Q: A tryptophan on one helix of this DUF3310 domain-containing protein stands out in a site ringed by lysines and arginines. My binder is an antibody Fv, numbered sequentially along each chain. How does it sit there?

Target: MTDNVNHPDHYTQAGIECIDAISAATINKHGIQSVCVANVIKYLWRYEKKNGLEDVKKARWYLERLVLELEAKNAFS

Starting binder: VH: QVQLVQSGAEVKKPGASVKVSCKAFGYTFTDSYMHWVRQAPGQGLEWVGWIDPDLGLANYAQKFQGRVTMTRDTSISTAYMELSRLRSDDTAVYYCARPYYFRLDLGIWGQGTMVTVSS VL: DIQMTQSPSSVSASVGDRVTIACRASESISNDLNWYQQRPGKAPQLLIYAADKLESGVPSRFSGSGSGTDFTLTINSLQPEDFATYYCQQDYGLRFTFGGGTKLEIK

The predicted pose of the binder on its target:
Amino acid sequence: MTDNVNHPDHYTQAGIECIDAISAATINKHGIQSVCVANVIKYLWRYEKKNGLEDVKKARWYLERLVLELEAKNAFS
Amino acid sequence: QVQLVQSGAEVKKPGASVKVSCKAFGYTFTDSYMHWVRQAPGQGLEWVGWIDPDLGLANYAQKFQGRVTMTRDTSISTAYMELSRLRSDDTAVYYCARPYYFRLDLGIWGQGTMVTVSS
Amino acid sequence: DIQMTQSPSSVSASVGDRVTIACRASESISNDLNWYQQRPGKAPQLLIYAADKLESGVPSRFSGSGSGTDFTLTINSLQPEDFATYYCQQDYGLRFTFGGGTKLEIK
């Protein structure tokens, strides 16, 4: 896991890898929620270098799927 | 049509390694996780792991940590599972399988690859 | 890893019978439970996802129920094609696990 708070390994390179961001964001998530978060991050991380708008649309699809999952689990809230 | 086509049967000796391939057709290979599931003769299904073909990121069942490696070649839409230090109880049919988009259940399966480990 | 325990390991039944198969998770998995049917010599086929949702094309005599740790697959009015092995599987954790299977045999 990577964060901006004084990492002990002296890691100050050009940035955080996509995999590290996914790991941080999903560490305590499960099932489809974890997969949705991972894919939103993946597609938003690389859209400029890959498929542009199409990747942003894929991120949106996974975000919408996550909303539906959370609504289903919190139907009484 | 969405289809997963696996490599042919393998016969190996204990201590060797095996690499099984799974070629994907009819969908964008990098848009779906690929899973591997095995089944020893007369036994139940056992999940081996999954790979995200886009990132190359994989996760393995605890039982296989340190012996299994999942890779892919996106240029030919093919996933691979390599199992090392084979034992006789690794004799099984190995399936690749994928979920439908936006789900995790395994809806599409390859035909299976028989791996036989015998001295 | 999350352990899945199926019972019974086998059951004998006749065409027209009602059969219930149980699956228990070692920790709560919400409704992240799938059921598969496997006929001899064939790859498994999905029957039920999210504990109680029928996959497209699956006959309505199949139903799933449960949440948390205890799940049930029910087959009402068995047909000849239903004699197969059934597996539950959790997709809640990072690592999936299958139950041990239930072989449904003709009496």

A: Heavy F102 lies against that tryptophan, target W61, and against Y62 and R65. Heavy D31, D52 and D54 pair with the target's basic patch of K42, R46, K50 and K58, while heavy Y33 and L104 cover target V35. These structures and all the binding effects that follow, however plausible, are computed rather than measured.

Q: Does light G93D gain or lose affinity?

A: It is predicted to gain, and becomes the parent for further mutations. This CDR-L3 position has no steady contact before or after, but neighboring light L94 now meets target G31 and V35. Replacing flexible glycine may settle the loop.

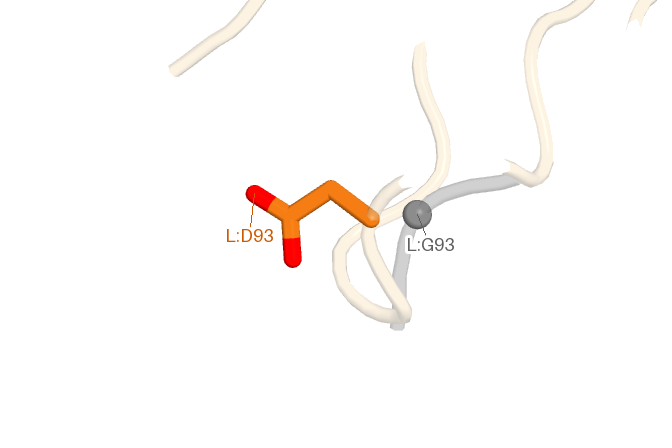
Light G93D, with the old side chain gray and the new one orange; target residues, blue in close-ups, are too distant to appear here. These views use one predicted model apiece and draw its polar contacts as dashes; some don't hold up in repeat predictions, and the text doesn't count them.

Q: Would heavy F102V with light D91T help or hurt?

A: Hurt, by prediction. The variant cannot be placed reliably. Valine may poorly replace the ring against target W61, Y62 and R65, though light D91, which grazes target G31, changes too.

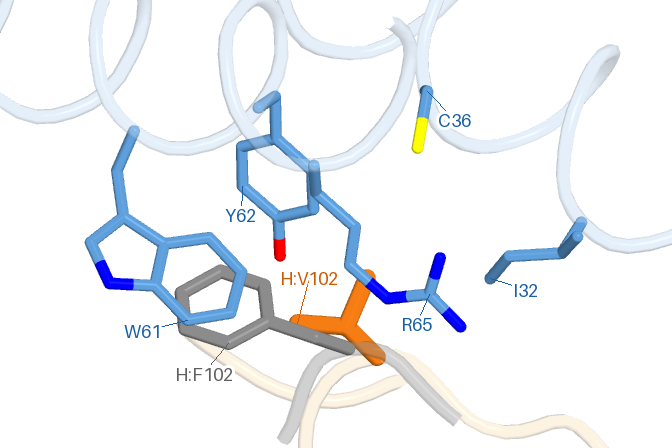
Heavy F102V near target W61, Y62 and R65.

Q: After heavy D31G, Y33F and A58R, how well does it bind?

A: Far less well, the prediction says, with no dependable pose. The mutations remove the groups that form the parent's salt bridge from heavy D31 to target K58 and hydrogen bond from heavy Y33 to target N39. Either could matter, as could the added arginine.

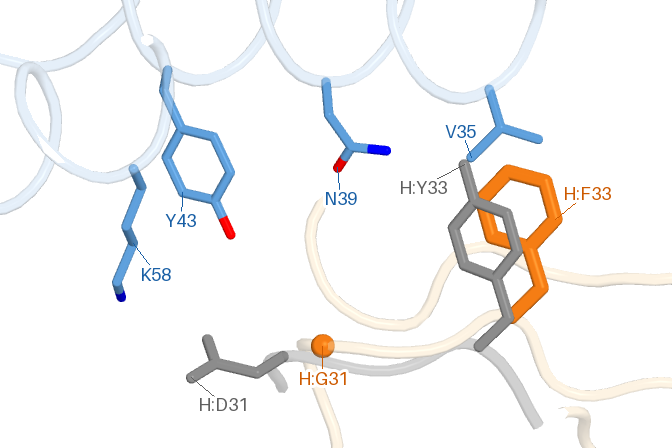
Heavy D31G and Y33F with target V35, N39, Y43 and K58.

Q: What's the verdict on heavy D54S, L57N and F102Y?

A: No real change in predicted binding, so the parent stays. Serine trades salt bridges to target K42, R46 and K50 for a hydrogen bond to K42. Asparagine still rests on target I19, and tyrosine keeps the phenylalanine's contacts, as a similar ring might.

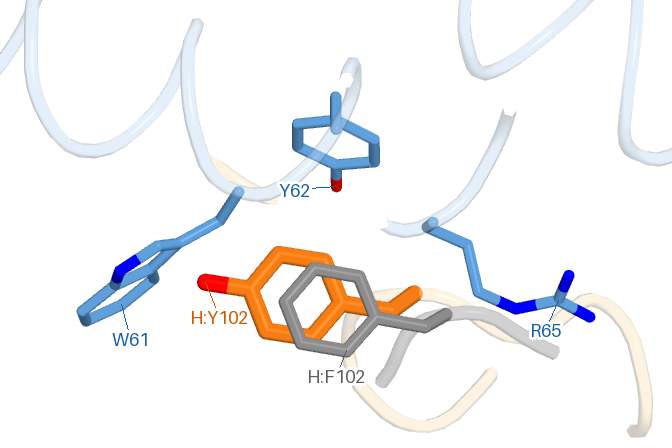
Heavy F102Y with target W61, Y62 and R65.

Q: Does the heavy L57M, P99N, F102D variant gain or lose affinity?

A: It loses predicted affinity. Methionine still meets target I19, and heavy position 99 remains out of steady contact. Aspartate keeps target W61 and the backbone hydrogen bond to R65, but gives up packing against Y62 and R65. A small charged group may cover this surface poorly.

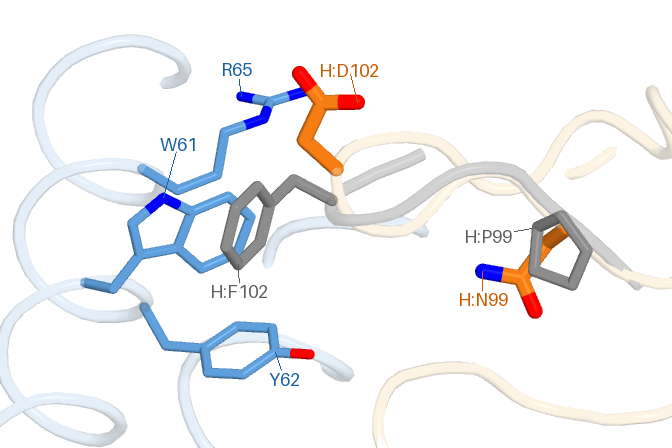
Heavy F102D and P99N with target W61, Y62 and R65.

Q: Would heavy Y100E, Y101W and L106M help or hurt?

A: They are predicted to help, and all carry forward. None of these CDR-H3 positions holds the target steadily, before or after. Heavy W50 newly packs against target V35, so the benefit may be indirect.

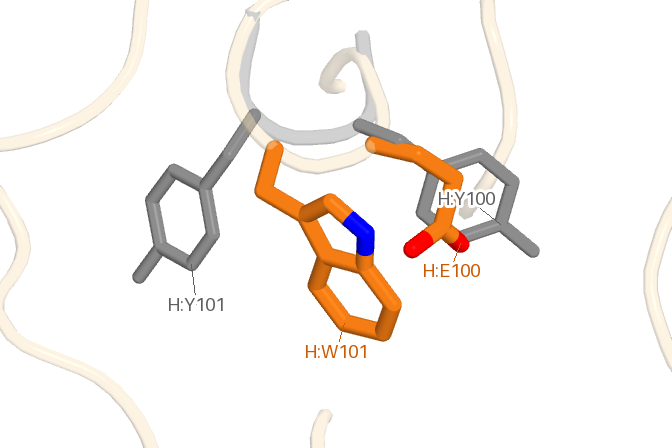
Heavy Y100E and Y101W, with no target residue near enough to draw.

Q: How well does it bind with heavy P99T and D105G plus light Y92H?

A: Much less well in the prediction, and its placement is uncertain. In the parent, light Y92 packs against and hydrogen-bonds to target H30, while its backbone bonds to G31. The heavy positions lack steady contacts but could shape CDR-H3, so the cause stays open.

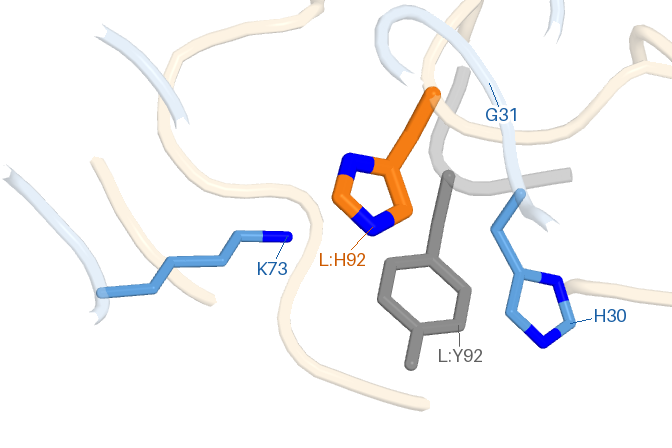
Light Y92H with target H30, G31 and K73.

Q: And the verdict on heavy R103F alone?

A: Unfavorable: far weaker predicted binding, with no trustworthy pose. The arginine only brushes target I32, so its contacts don't explain the drop. It may support the shape of CDR-H3.

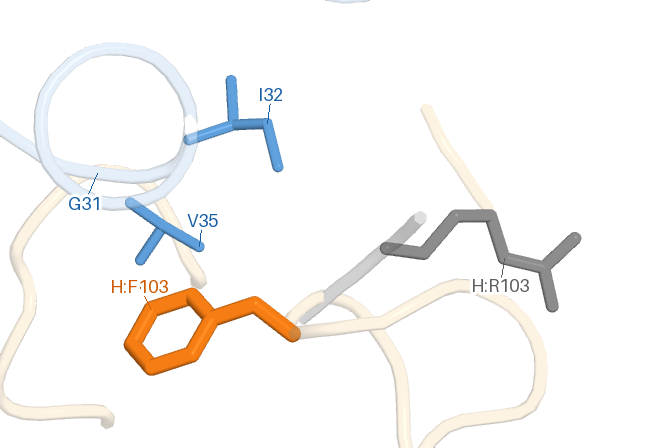
Heavy R103F, laid onto the parent's pose, with target G31, I32 and V35.

Q: Does light L94Q gain or lose affinity?

A: It is predicted to lose. Leucine rests on target G31 and V35, whereas glutamine merely skims H30. This lone mutation suggests that the patch prefers a nonpolar partner.

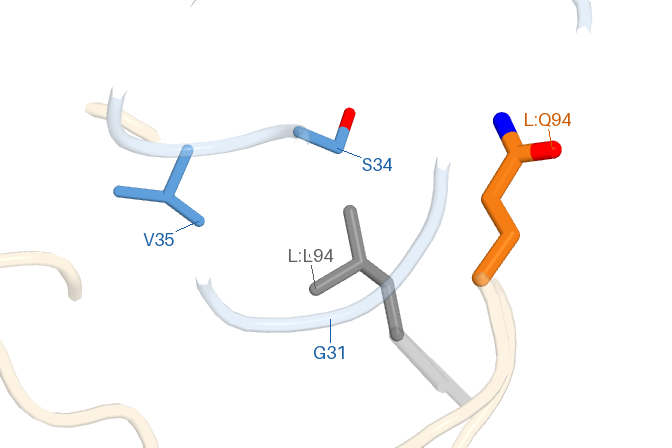
Light L94Q with target G31, S34 and V35.

Q: Would heavy F102P with light Y92H and R95P help or hurt?

A: Help, as modelled, and this becomes the parent. The pose shifts. Heavy P102 keeps only target W61, but heavy W101 now lies against K58 and W61, and heavy D54 against target Y11. Light H92 leaves target H30 and G31 for a backbone hydrogen bond to R65, while light position 95 still has no steady contact.

Salt bridges to target K50 and K58 go, as does heavy L104's packing on G31. The new arrangement seems to outweigh those losses, though no single mutation can take the credit.

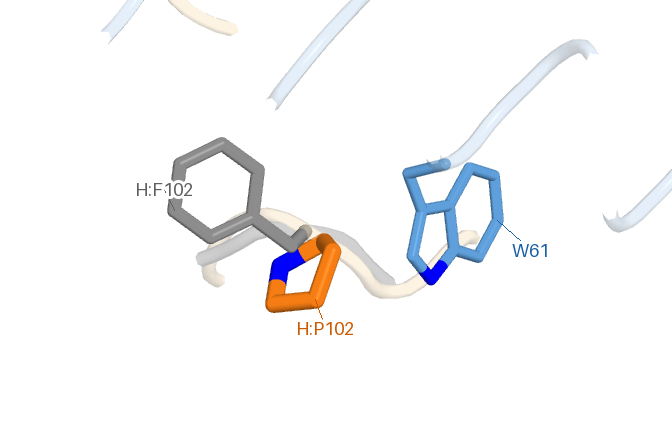
Heavy F102P beside target W61, with the old binder laid onto the new pose.

Q: After heavy Y33F and L57I, how well does it bind?

A: It is expected to bind far less well. Isoleucine keeps the contact with target I19. Phenylalanine packs against target V35 and Y62 but lacks the hydroxyl that bonds to N39, a likely cause. Heavy D54 and L55 also let go of target Y11.

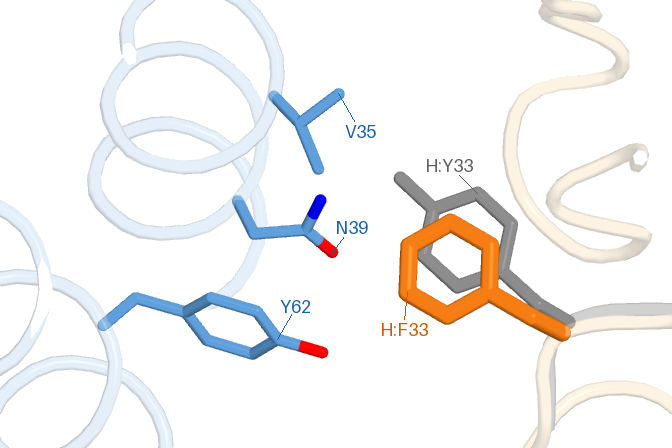
Heavy Y33F with target V35, N39 and Y62.

Q: What's the verdict on light S30I?

A: Indifferent: predicted binding holds, and the parent stays. This CDR-L1 position goes from no steady contact to grazing target A72. Heavy D31 regains target K58 and heavy P102 adds a backbone hydrogen bond to W61, while the target Y11 contacts go. Losing those is apparently not always costly.

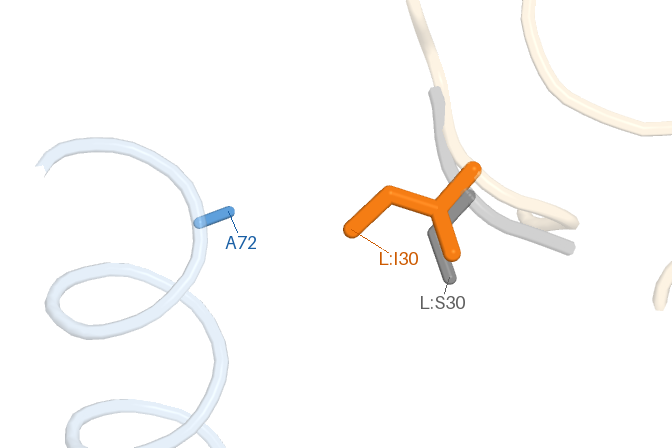
Light S30I beside target A72.

Q: Do heavy Y33F, W101Y and L104I gain or lose affinity?

A: They lose a great deal, by prediction. Heavy Y101 keeps target K58 but loses W61, and the target Y11 contacts go. Heavy I104 gains packing on target W61 and Y62, and heavy D31 gains salt bridges. Yet the hydrogen bond to target N39 is again missing, and these additions seem unable to replace it.

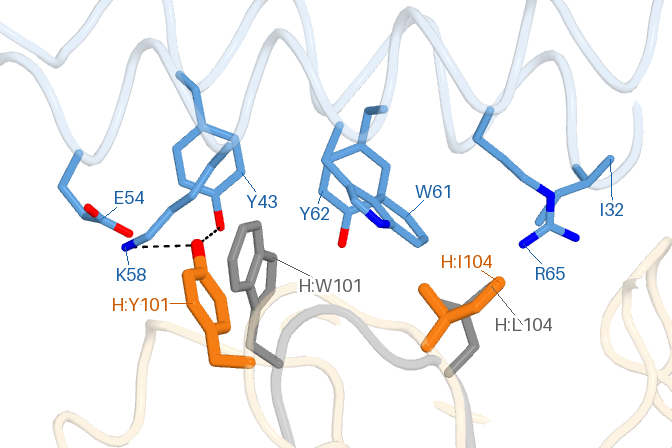
Heavy W101Y and L104I with target residues including K58, W61 and Y62.

Q: Would heavy T30Y, D31W and D52E help or hurt?

A: Hurt badly, in the prediction, leaving no clear pose. Heavy T30 and D31 only skim target K50 and K58, and large rings may crowd that edge. Glutamate keeps heavy D52's charge, but may be too long for its salt bridge to target K42.

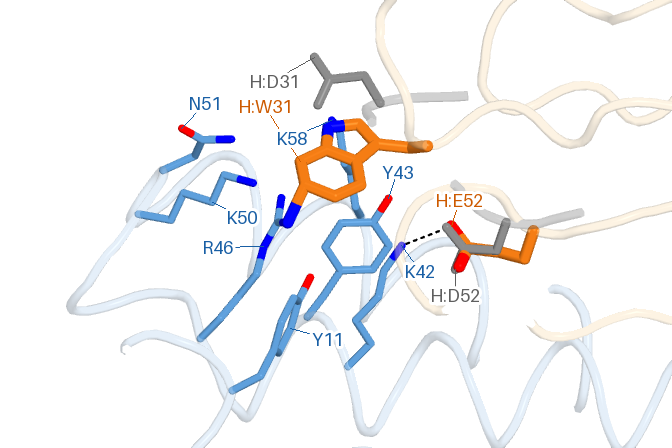
Heavy D31W and D52E with target residues including K42, R46, K50 and K58.

Q: How well does it bind after heavy S32D and G107D?

A: Better than the parent, as computed, and both carry forward. Neither position has a steady contact before or after. Heavy W101 adds target Y62, while light D32 loses a salt bridge to target R65. Extra negative charge may suit this basic site, but the contacts don't establish that.

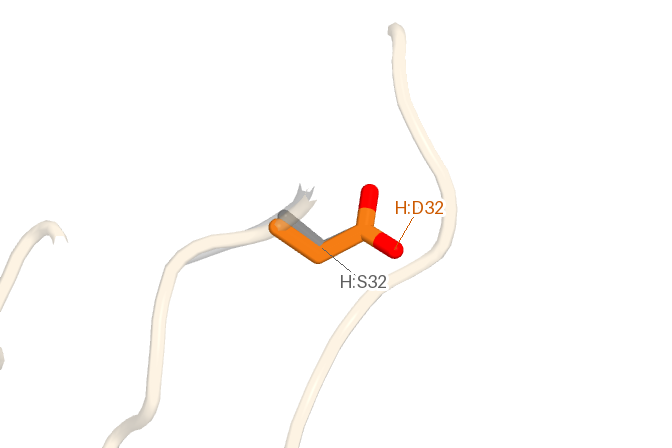
Heavy S32D, with no target residue within drawing range.

Q: What's the verdict on heavy W101M with light H92I?

A: Unfavorable: weaker predicted binding. Methionine keeps target Y62 but not K58 or W61, perhaps for want of a broad ring. Light I92 retains the backbone bond to target R65. Despite some new contacts elsewhere, light L94 leaves target I32 and V35, and heavy D54 loses its salt bridge to K42.

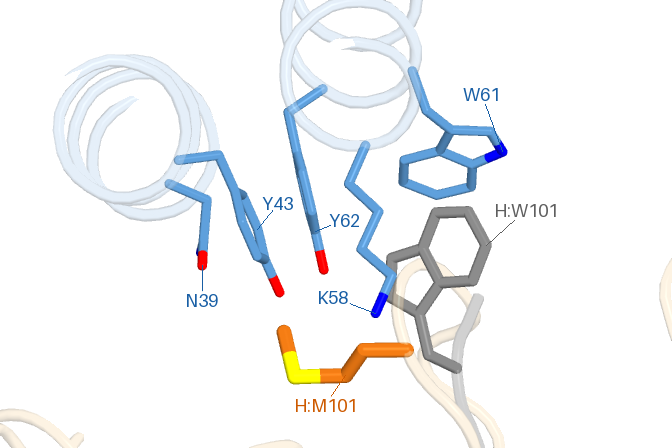
Heavy W101M with target N39, Y43, K58, W61 and Y62.

Q: Does the heavy Y33H, W50I variant gain or lose affinity?

A: It loses heavily in the prediction. Histidine comes near target N39 without the hydrogen bond, and isoleucine no longer holds target V35. Both smaller side chains probably fall short of this helix.

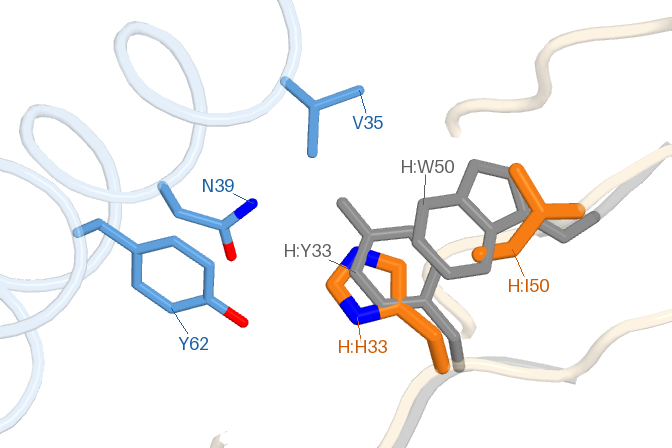
Heavy Y33H and W50I with target V35, N39 and Y62.

Q: Would heavy W101Y and P102F help or hurt?

A: Neither, really: predicted affinity is conserved, and the parent stays. Tyrosine gives up the tryptophan's packing and just grazes target K58, but phenylalanine spreads over K57, K58 and W61. Heavy L104 also reaches W61, so the loop's gains may offset its losses.

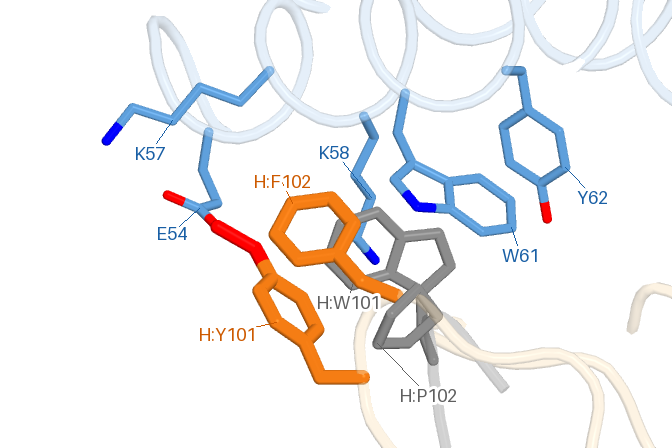
Heavy P102F and W101Y with target E54, K57, K58, W61 and Y62.

Q: Which design comes out best overall?

A: The one carrying heavy S32D, Y100E, Y101W, F102P, L106M and G107D with light Y92H, G93D and R95P. It is predicted to bind far better than the start, with a confidently modelled interface.

Final binder: VH: QVQLVQSGAEVKKPGASVKVSCKAFGYTFTDDYMHWVRQAPGQGLEWVGWIDPDLGLANYAQKFQGRVTMTRDTSISTAYMELSRLRSDDTAVYYCARPEWPRLDMDIWGQGTMVTVSS VL: DIQMTQSPSSVSASVGDRVTIACRASESISNDLNWYQQRPGKAPQLLIYAADKLESGVPSRFSGSGSGTDFTLTINSLQPEDFATYYCQQDHDLPFTFGGGTKLEIK

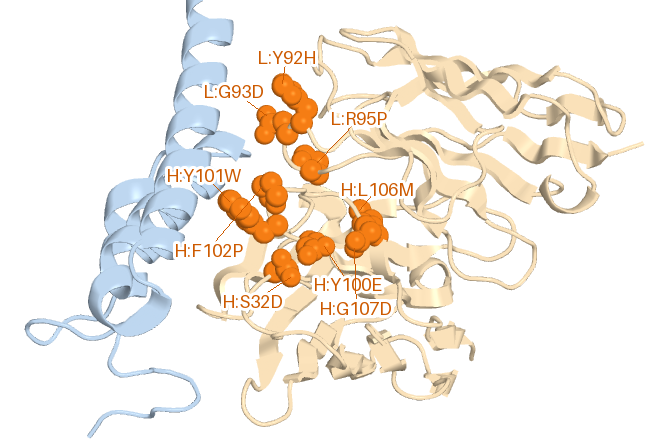
The whole final complex, target pale blue and binder pale orange, with side chains that differ from the start as orange spheres.

Q: So what does this target want from a binder?

A: The predictions favor tyrosine at heavy 33, hydrogen-bonded to target N39. Every variant replacing it fares far worse, though each carries other mutations too. They also favor nonpolar cover for target G31, I32 and V35 from light L94, joined at V35 by heavy W50.

Around target W61 they favor a broad aromatic ring at heavy 101 or 102, with proline accepted at 102 when heavy W101 takes over the packing. Acidic heavy D52 and D54 meet target K42 and R46, although serine at 54 is tolerated in one combination. Heavy 57 keeps its contact with target I19 through several different side chains.

The clearest things to avoid are glutamine at light 94 and phenylalanine at heavy 103, each unfavorable alone. Combined mutations also argue against valine or aspartate at heavy 102 and bulky rings at heavy 30 and 31. Finally, several predicted gains come from loop positions with no steady target contact, so the residues behind the interface deserve attention too.